Student: How does a binder grip a site that combines greasy helices with a strand whose backbone needs hydrogen-bond partners? Our target is a prepilin-type N-terminal cleavage/methylation domain-containing protein from Allochromatium, and our minibinder has 76 residues.

Target: MRRTTFDQGRRRDQRGFSLNEALISLTVLTSGLLTLAQFQGDLHENRRQTKAQTTAINLVLDKVEELRDLAAGGETLQDGEDIAAERPGDSTRFARSWTIRPGAQSGVDEVRVVARWEGAGGELRTTGLRTLIAP

Starting binder: MKELTEEEYKKIEEEIEKKGYIDYIDLWFEDDKGNSVEIKAYVLKDGEIYIMIRQKIVNENGEPEEYYQKLYLKRR

Here is the predicted structure of the unmutated complex.
Amino acid sequence: MRRTTFDQGRRRDQRGFSLNEALISLTVLTSGLLTLAQFQGDLHENRRQTKAQTTAINLVLDKVEELRDLAAGGETLQDGEDIAAERPGDSTRFARSWTIRPGAQSGVDEVRVVARWEGAGGELRTTGLRTLIAP
Amino acid sequence: MKELTEEEYKKIEEEIEKKGYIDYIDLWFEDDKGNSVEIKAYVLKDGEIYIMIRQKIVNENGEPEEYYQKLYLKRR
Repeated sequence: MRRTTFDQGRRRDQRGFSLNEALISLTVLTSGLLTLAQFQGDLHENRRQTKAQTTAINLVLDKVEELRDLAAGGETLQDGEDIAAERPGDSTRFARSWTIRPGAQSGVDEVRVVARWEGAGGELRTTGLRTLIAP
Repeated sequence: MKELTEEEYKKIEEEIEKKGYIDYIDLWFEDDKGNSVEIKAYVLKDGEIYIMIRQKIVNENGEPEEYYQKLYLKRR
């Protein structure tokens, strides 16, 4: 006799606050606003710089999602750093670092992920994300 | 999207802190010329979502100009 285990209760996530919708919206909005900021401040090489900025944001978001998965699996989050690229062989390297601090609520961590890279002219650029992670 | 003064932006953030939020995202970009963009999204306990935007743009004369906006979303 085989008994099917009932699916986990992930369906309830769809009815409440949707962090995935917020993250998707913020990614799109941030890319647009970063493009506008470049347009308003310095238009030189804007298109190439926008691509690197978008890549950096995606790498930051990827790490945040990795940290969320670790927390959901019961792991204690730890500070770290690495060198990342969106695709193997990309010429731009991103120095990524993250720090973990206790949040105000027990069991909740505040995480900060930062990516740093050089623009085409050698100028230093930074993007980062800070958010809450609960298991 | 609604344009705000700096004072209005600060007051709204104080109100958000008093009402309380269950989650937030603070996303920013900076370069070494003084330009920056910061976008904060707050998910409040009652389902309201505030997106708070701050931009600092250095103009051709090297002078910083600051802009503040909010987006407000109500989930039923």

Tutor: It has to satisfy both chemistries at once. Initially, the binder's first strand pairs with the target's strand around T126 to R130, while its nonpolar side chains meet the helices. All structures and outcomes here are computed predictions, not measurements. We compare each mutant with the baseline, the best design so far.

Student: Would D23N, Y24I and F29L, in that first strand, be expected to raise or lower binding?

Tutor: Raise it, by prediction. The pose shifts, and binder N23 trades the aspartate's contact with target L19 for L23 and L132, hydrogen bonding to T131 and the L132 backbone. Binder I24 keeps only the tyrosine's backbone bond to target T131. Binder L29 stays against target L34, Q53 and W117, exchanging R125 for Q38. The new hydrogen bonds may help, though no substitution is isolated. This becomes the baseline.

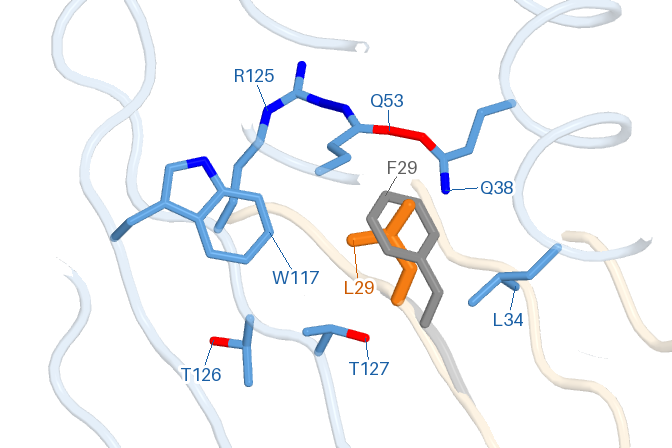
F29L near target L34, Q38, Q53 and W117, with the old side chain gray, the new one orange and target residues blue. In every panel, a dashed line is a polar contact in that particular model; the text goes by what most predictions agree on, which may be fewer bonds.

Student: Describe how the I25L, W28L, D32H mutant binds.

Tutor: Far more weakly, by prediction, with no reliable placement. In the baseline, binder I25 lies against target L23, L26, T27 and L129, W28 covers target R112 and V114, and loop residue D32 bonds to target L124. Leucine probably cannot replace the broad tryptophan ring, but any of these changes could matter.

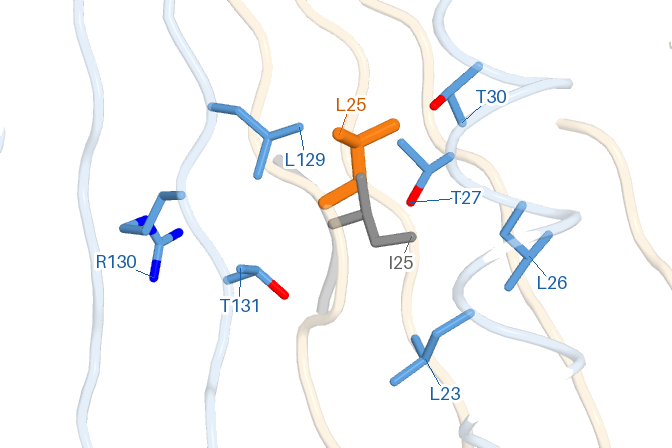
I25L laid onto the earlier pose, near target L23, L26, T27 and L129.

Student: How do V37I, I39V and K70L alter recognition?

Tutor: Predicted recognition is about unchanged. In the binder's second strand, position 37 loses target L34, and 39 loses T30, L33 and L34, suggesting that these contacts are dispensable here. Position 70, in the fourth strand, has no lasting contact either way. The baseline stays.

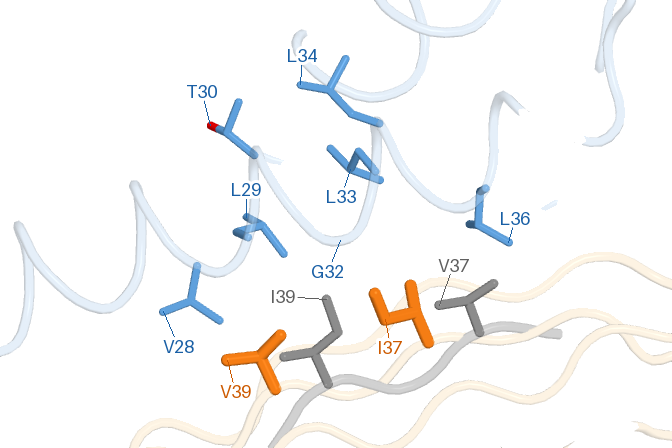
I39V and V37I near target T30, L33 and L34.

Student: Say we engineer in I24E, L27E and I49W. Gain, loss or no real change?

Tutor: A large predicted loss, leaving the pose uncertain. Binder L27 normally nestles among target T30, S31, L34 and L129, where burying a charge is probably costly. Tryptophan might also crowd target L26, which third-strand I49 touches, while position 24 contributes only its backbone bond in the baseline.

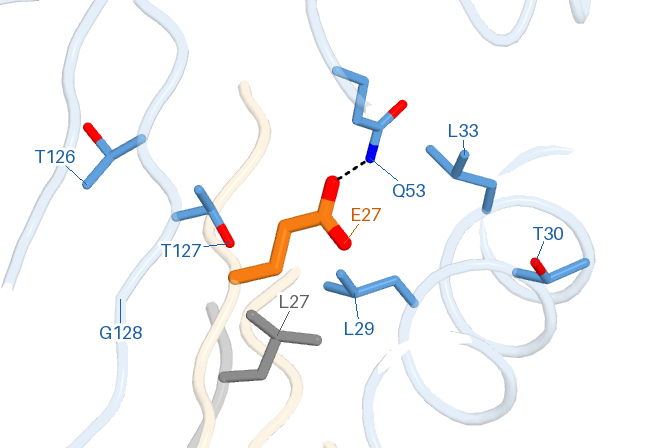
L27E near target L29, T30 and L33.

Student: Do N23R, I25F and L29I reduce predicted affinity?

Tutor: Yes, predicted affinity decreases. The pose moves, and binder R23 merely grazes the target, without the asparagine's hydrogen bonds. Binder F25 keeps target L23 and L129 but leaves L26 and T27, while I29 loses target Q38, Q53 and W117. Isoleucine branches nearer the backbone than leucine, which may spoil that fit.

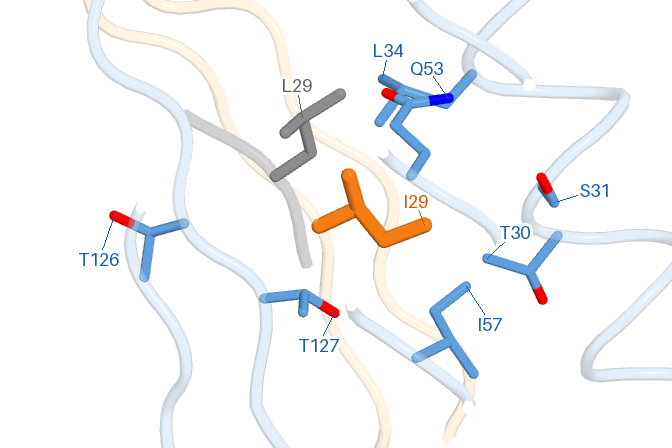
L29I near target L34, Q53 and I57.

Student: Are K45S, Q55R and R76Q expected to strengthen binding?

Tutor: Yes, predicted binding strengthens, though the contacts do not explain why. Binder loop positions 45 and 76 have no lasting target contact before or after. In the third strand, Q55 bonds to the backbone of target A37, whereas R55 only brushes A37, Q40 and G41. All three carry forward into the new baseline.

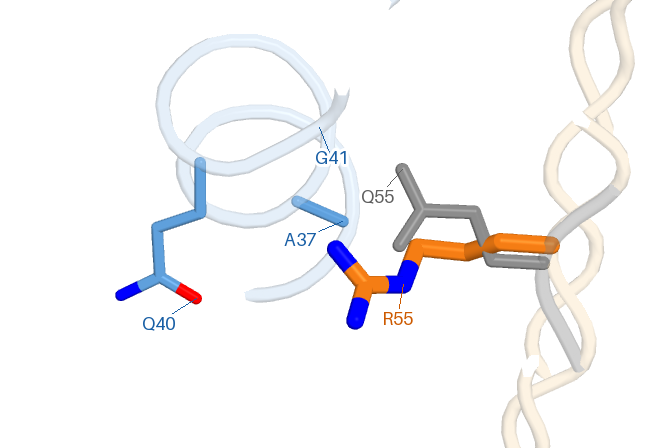
Q55R near target A37, Q40 and G41.

Student: Are V37I, I39V and I57Y predicted to raise or lower binding?

Tutor: They are expected to lower it. Third-strand Y57 reaches target F39, D42 and L43, where isoleucine made no steady contact. But the pose shifts: binder 37 and 39 leave target L34 for the region around T35, and binder N23 loses its hydrogen bonds. The new contacts apparently fail to repay those lost.

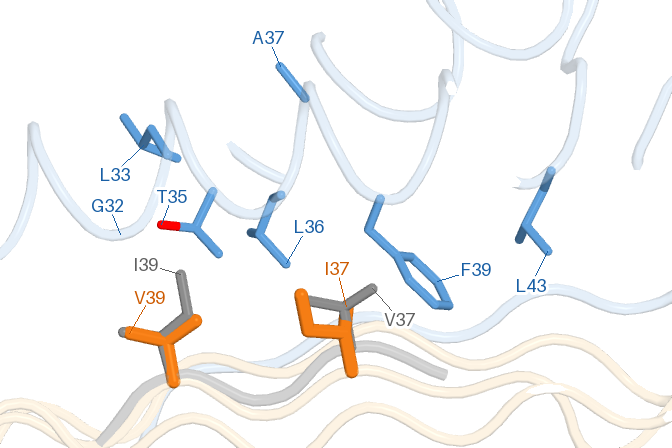
I39V and V37I near target G32, T35, L36 and F39.

Student: How does the I24K, I25M, E30I mutant compare?

Tutor: It is expected to bind far more weakly, and its position is unresolved. Baseline residues 24 and 30 make backbone bonds to target T131 and T126, and I25 fits between target helix and strand. Flexible methionine may fill that space less firmly, though the cause is not isolated.

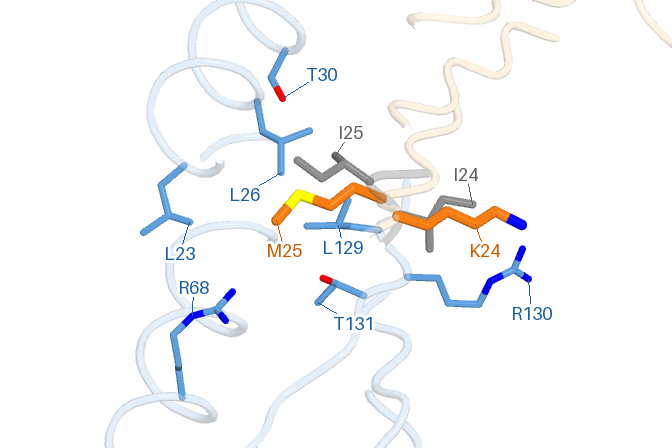
I25M and I24K near target L26, T30, L129 and T131.

Student: What do D31K, D32Y and V37F do to recognition?

Tutor: It worsens greatly in the prediction. Binder Y32 touches target E123 and R125 but lacks the aspartate's bonds to L124. Binder 31, ending the first strand, moves from light contact with target L124 and R125 to F39, and F37 leaves target L34. The bulkier side chains may encourage this displaced pose.

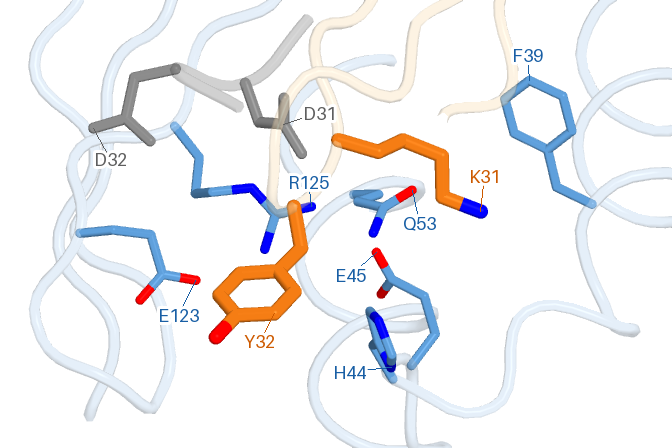
D32Y and D31K near target F39, E123 and R125, with the old binder laid onto the new pose.

Student: Gain, loss or no change for L29I, D32N and R75A?

Tutor: A predicted loss. Binder I29 keeps target Q53 and gains F39, but leaves L34, Q38 and W117. Binder N32 retains backbone pairing with target L124 while losing the additional bond there. Loop position 75 scarcely touches the target either way. The shifted pose also costs binder N23 its hydrogen bonds.

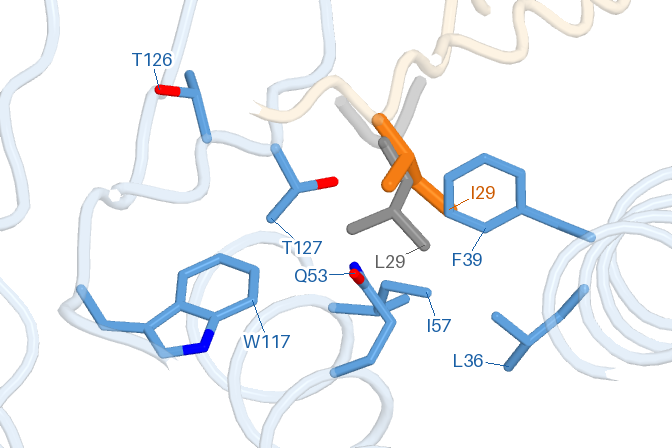
L29I near target F39, Q53 and W117.

Student: Are I22V, N23L and R55W expected to reduce affinity?

Tutor: Yes, computed affinity falls sharply, and no dependable pose emerges. Leucine cannot make the side-chain hydrogen bonds available to binder N23, a plausible cause. Valine also shortens the first-strand residue touching target L19, and tryptophan adds bulk where R55 skims the helix end.

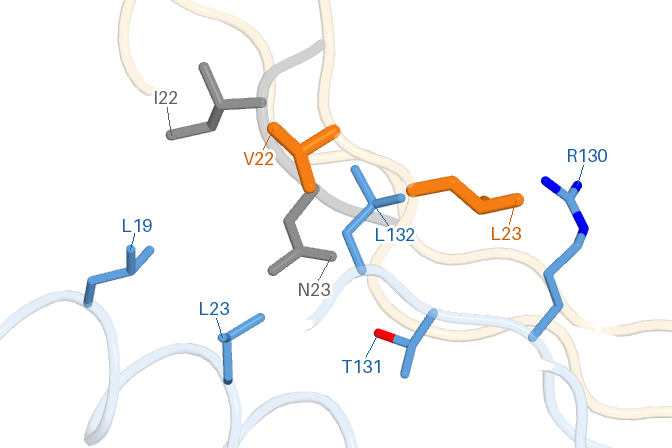
N23L and I22V laid onto the earlier pose, near target L19, L23, T131 and L132.

Student: Do M1I, I24T and K33Q strengthen modelled binding?

Tutor: No, predicted binding gets much weaker. Binder T24 keeps the backbone bond to target T131, and loop positions 1 and 33 lose only glancing contacts with target L33 and E123. So little change does not explain so large a drop.

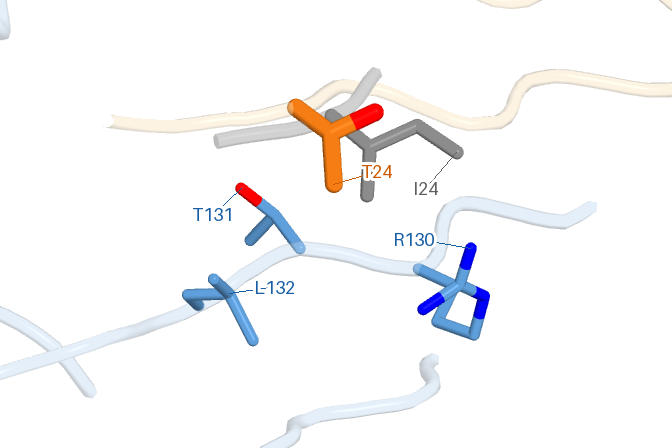
I24T near target R130, T131 and L132.

Student: Would D26E, I39V and A41D be expected to raise or lower binding?

Tutor: Lower it greatly, by prediction, with no trustworthy pose. Binder D26 pairs its backbone with target R130 and forms a salt bridge to it, which longer glutamate might misalign. In the second strand, A41D puts charge where alanine meets greasy target L26. I39V trims a helix contact, though it appeared in a neutral mutant earlier.

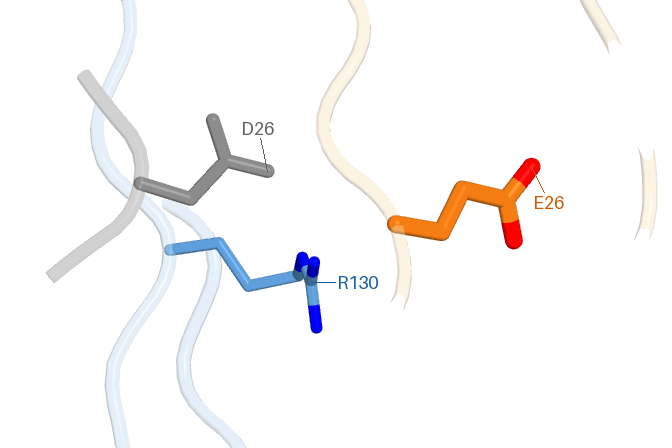
D26E laid onto the earlier pose, beside target R130.

Student: Describe binding with I25V, L27I and E30K.

Tutor: Weaker than the baseline, by prediction. Binder V25 and I27 both keep target L129 but lose their original helix partners, including T30, as the pose shifts. Binder K30 preserves backbone pairing with target T126. Even conservative nonpolar swaps may change how this strand sits on the helix.

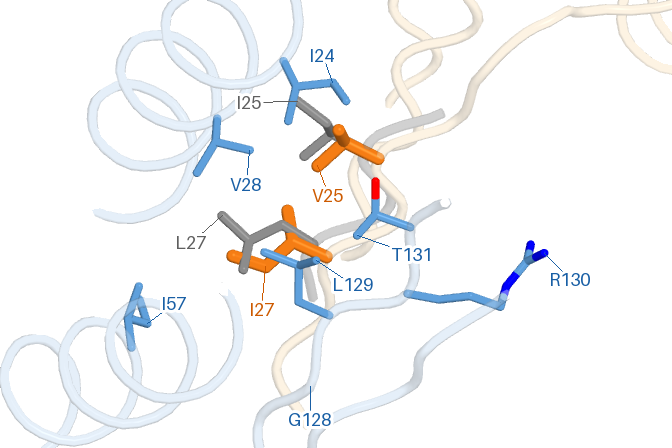
I25V and L27I near target I24, V28 and L129.

Student: How do I24H, L29I and D31E affect recognition?

Tutor: Predicted recognition is much worse. Binder H24 adds contact with target R130 and L132, and E31 gains a salt bridge to target R125. However, the pose moves and binder I29 retains only target Q53. Exposed contacts may be poor compensation for lost nonpolar packing.

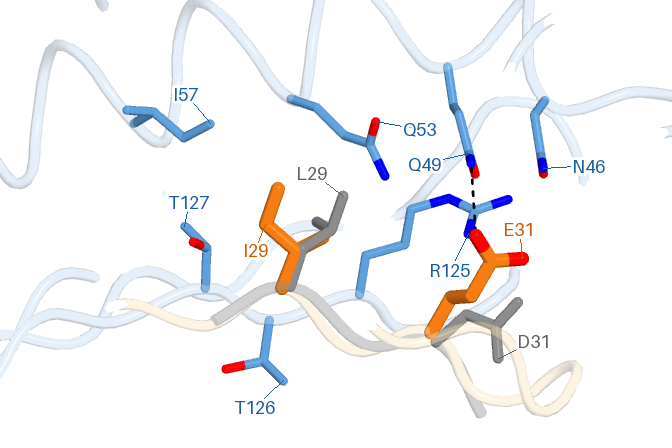
L29I and D31E near target Q53 and R125.

Student: Say we introduce D26F, D31A and N35V. Gain or loss, or neither?

Tutor: A large predicted loss. Binder F26 still pairs with target R130 but cannot form a salt bridge. Binder A31 makes a backbone bond to target R125, and loop residue 35 exchanges target L43 for a faint touch on Q40. The pose shifts, and a new salt bridge from binder D32 to target R125 apparently does not compensate.

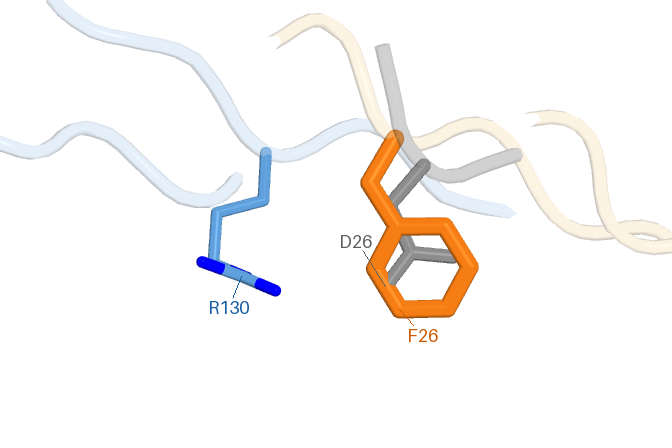
D26F beside target R130.

Student: Do D26L, S36N and I49T reduce computed affinity?

Tutor: Yes, modelled affinity drops steeply. Binder L26 keeps the backbone pairing with target R130 but loses the salt bridge. In a shifted pose, smaller, more polar T49 leaves target L26, and second-strand N36, previously out of contact, grazes target F39. Lost charge pairing and lost packing could both contribute.

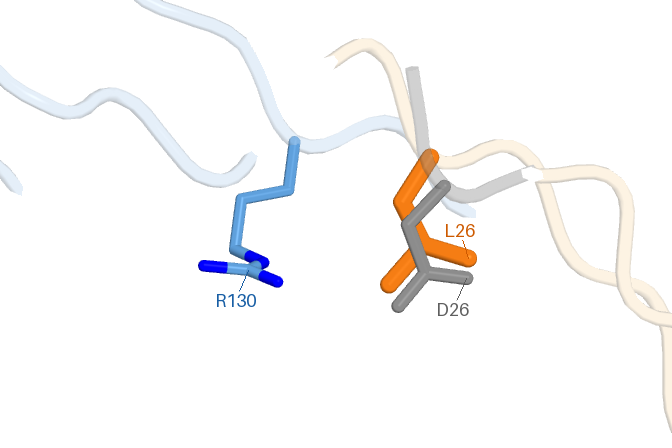
D26L beside target R130.

Student: Are N23I, D32K and I57Y expected to strengthen binding?

Tutor: No, binding is predicted to be far weaker. Binder I23 touches target L19 and L23 but lacks the bonds to T131 and L132. Binder K32 keeps backbone pairing with target L124 but loses the extra bond, and Y57 gains only target G41. Both ends of the paired stretch probably loosen.

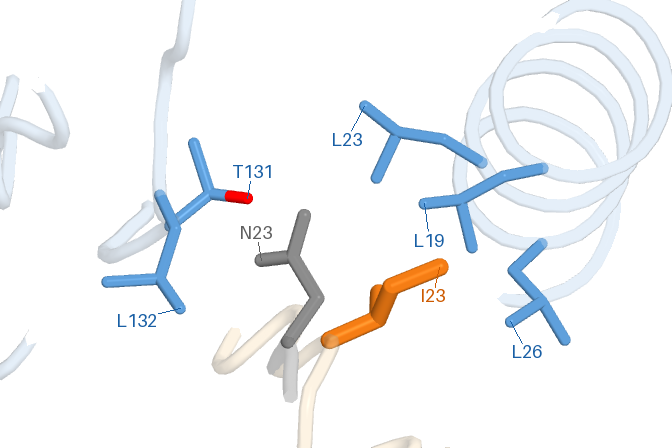
N23I near target L19, L23, T131 and L132.

Student: Are D26E, D32K and V37I predicted to raise or lower binding?

Tutor: They are expected to lower it greatly, and the placement is too uncertain to read. These alter the binder residues engaging target R130, L124 and L34. Lysine reverses the charge at 32, and glutamate lengthens the salt-bridging side chain, but their effects cannot be separated.

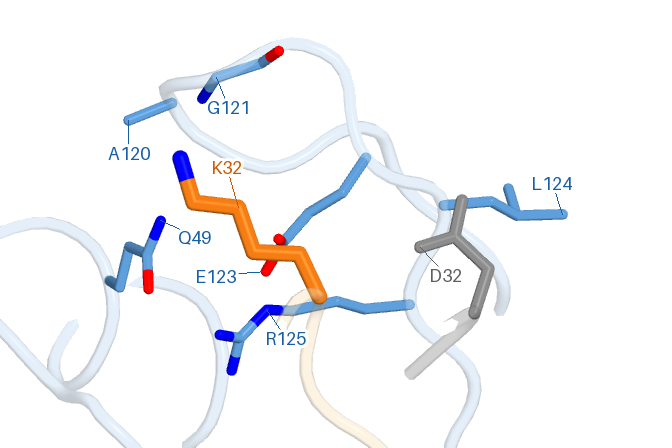
D32K laid onto the earlier pose, near target E123, L124 and R125.

Student: Which design comes out best, and what does this target want?

Tutor: The one carrying D23N, Y24I, F29L, K45S, Q55R and R76Q, predicted to bind far better than the start, with a confidently modelled interface.

Final binder: MKELTEEEYKKIEEEIEKKGYINIIDLWLEDDKGNSVEIKAYVLSDGEIYIMIRRKIVNENGEPEEYYQKLYLKRQ

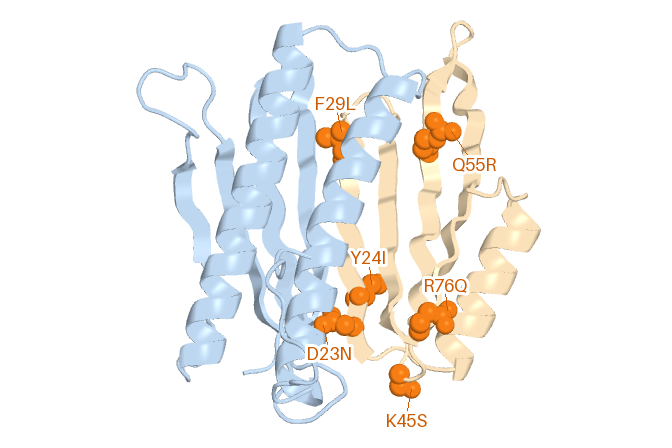
The final complex, with the target pale blue, the binder pale orange and side chains that differ from the start as orange spheres.

Tutor: The predictions favor a binder strand paired along target L124 to L132. On its helix-facing side, they favor isoleucine at binder 25 and leucines at 27 and 29, with W28 covering target R112 and V114 on the other face. Short polar side chains suit the remaining anchors: binder N23 for target T131 and L132, D26 for R130, and D32 for L124. Binder 37 and 39 seem more forgiving.

Since substitutions come in groups, individual preferences remain inferences. Still, the predictions argue against charge at binder 27 or 41, isoleucine at 29, replacing N23, D26 or D32, and gaining outlying contacts at the cost of the central fit.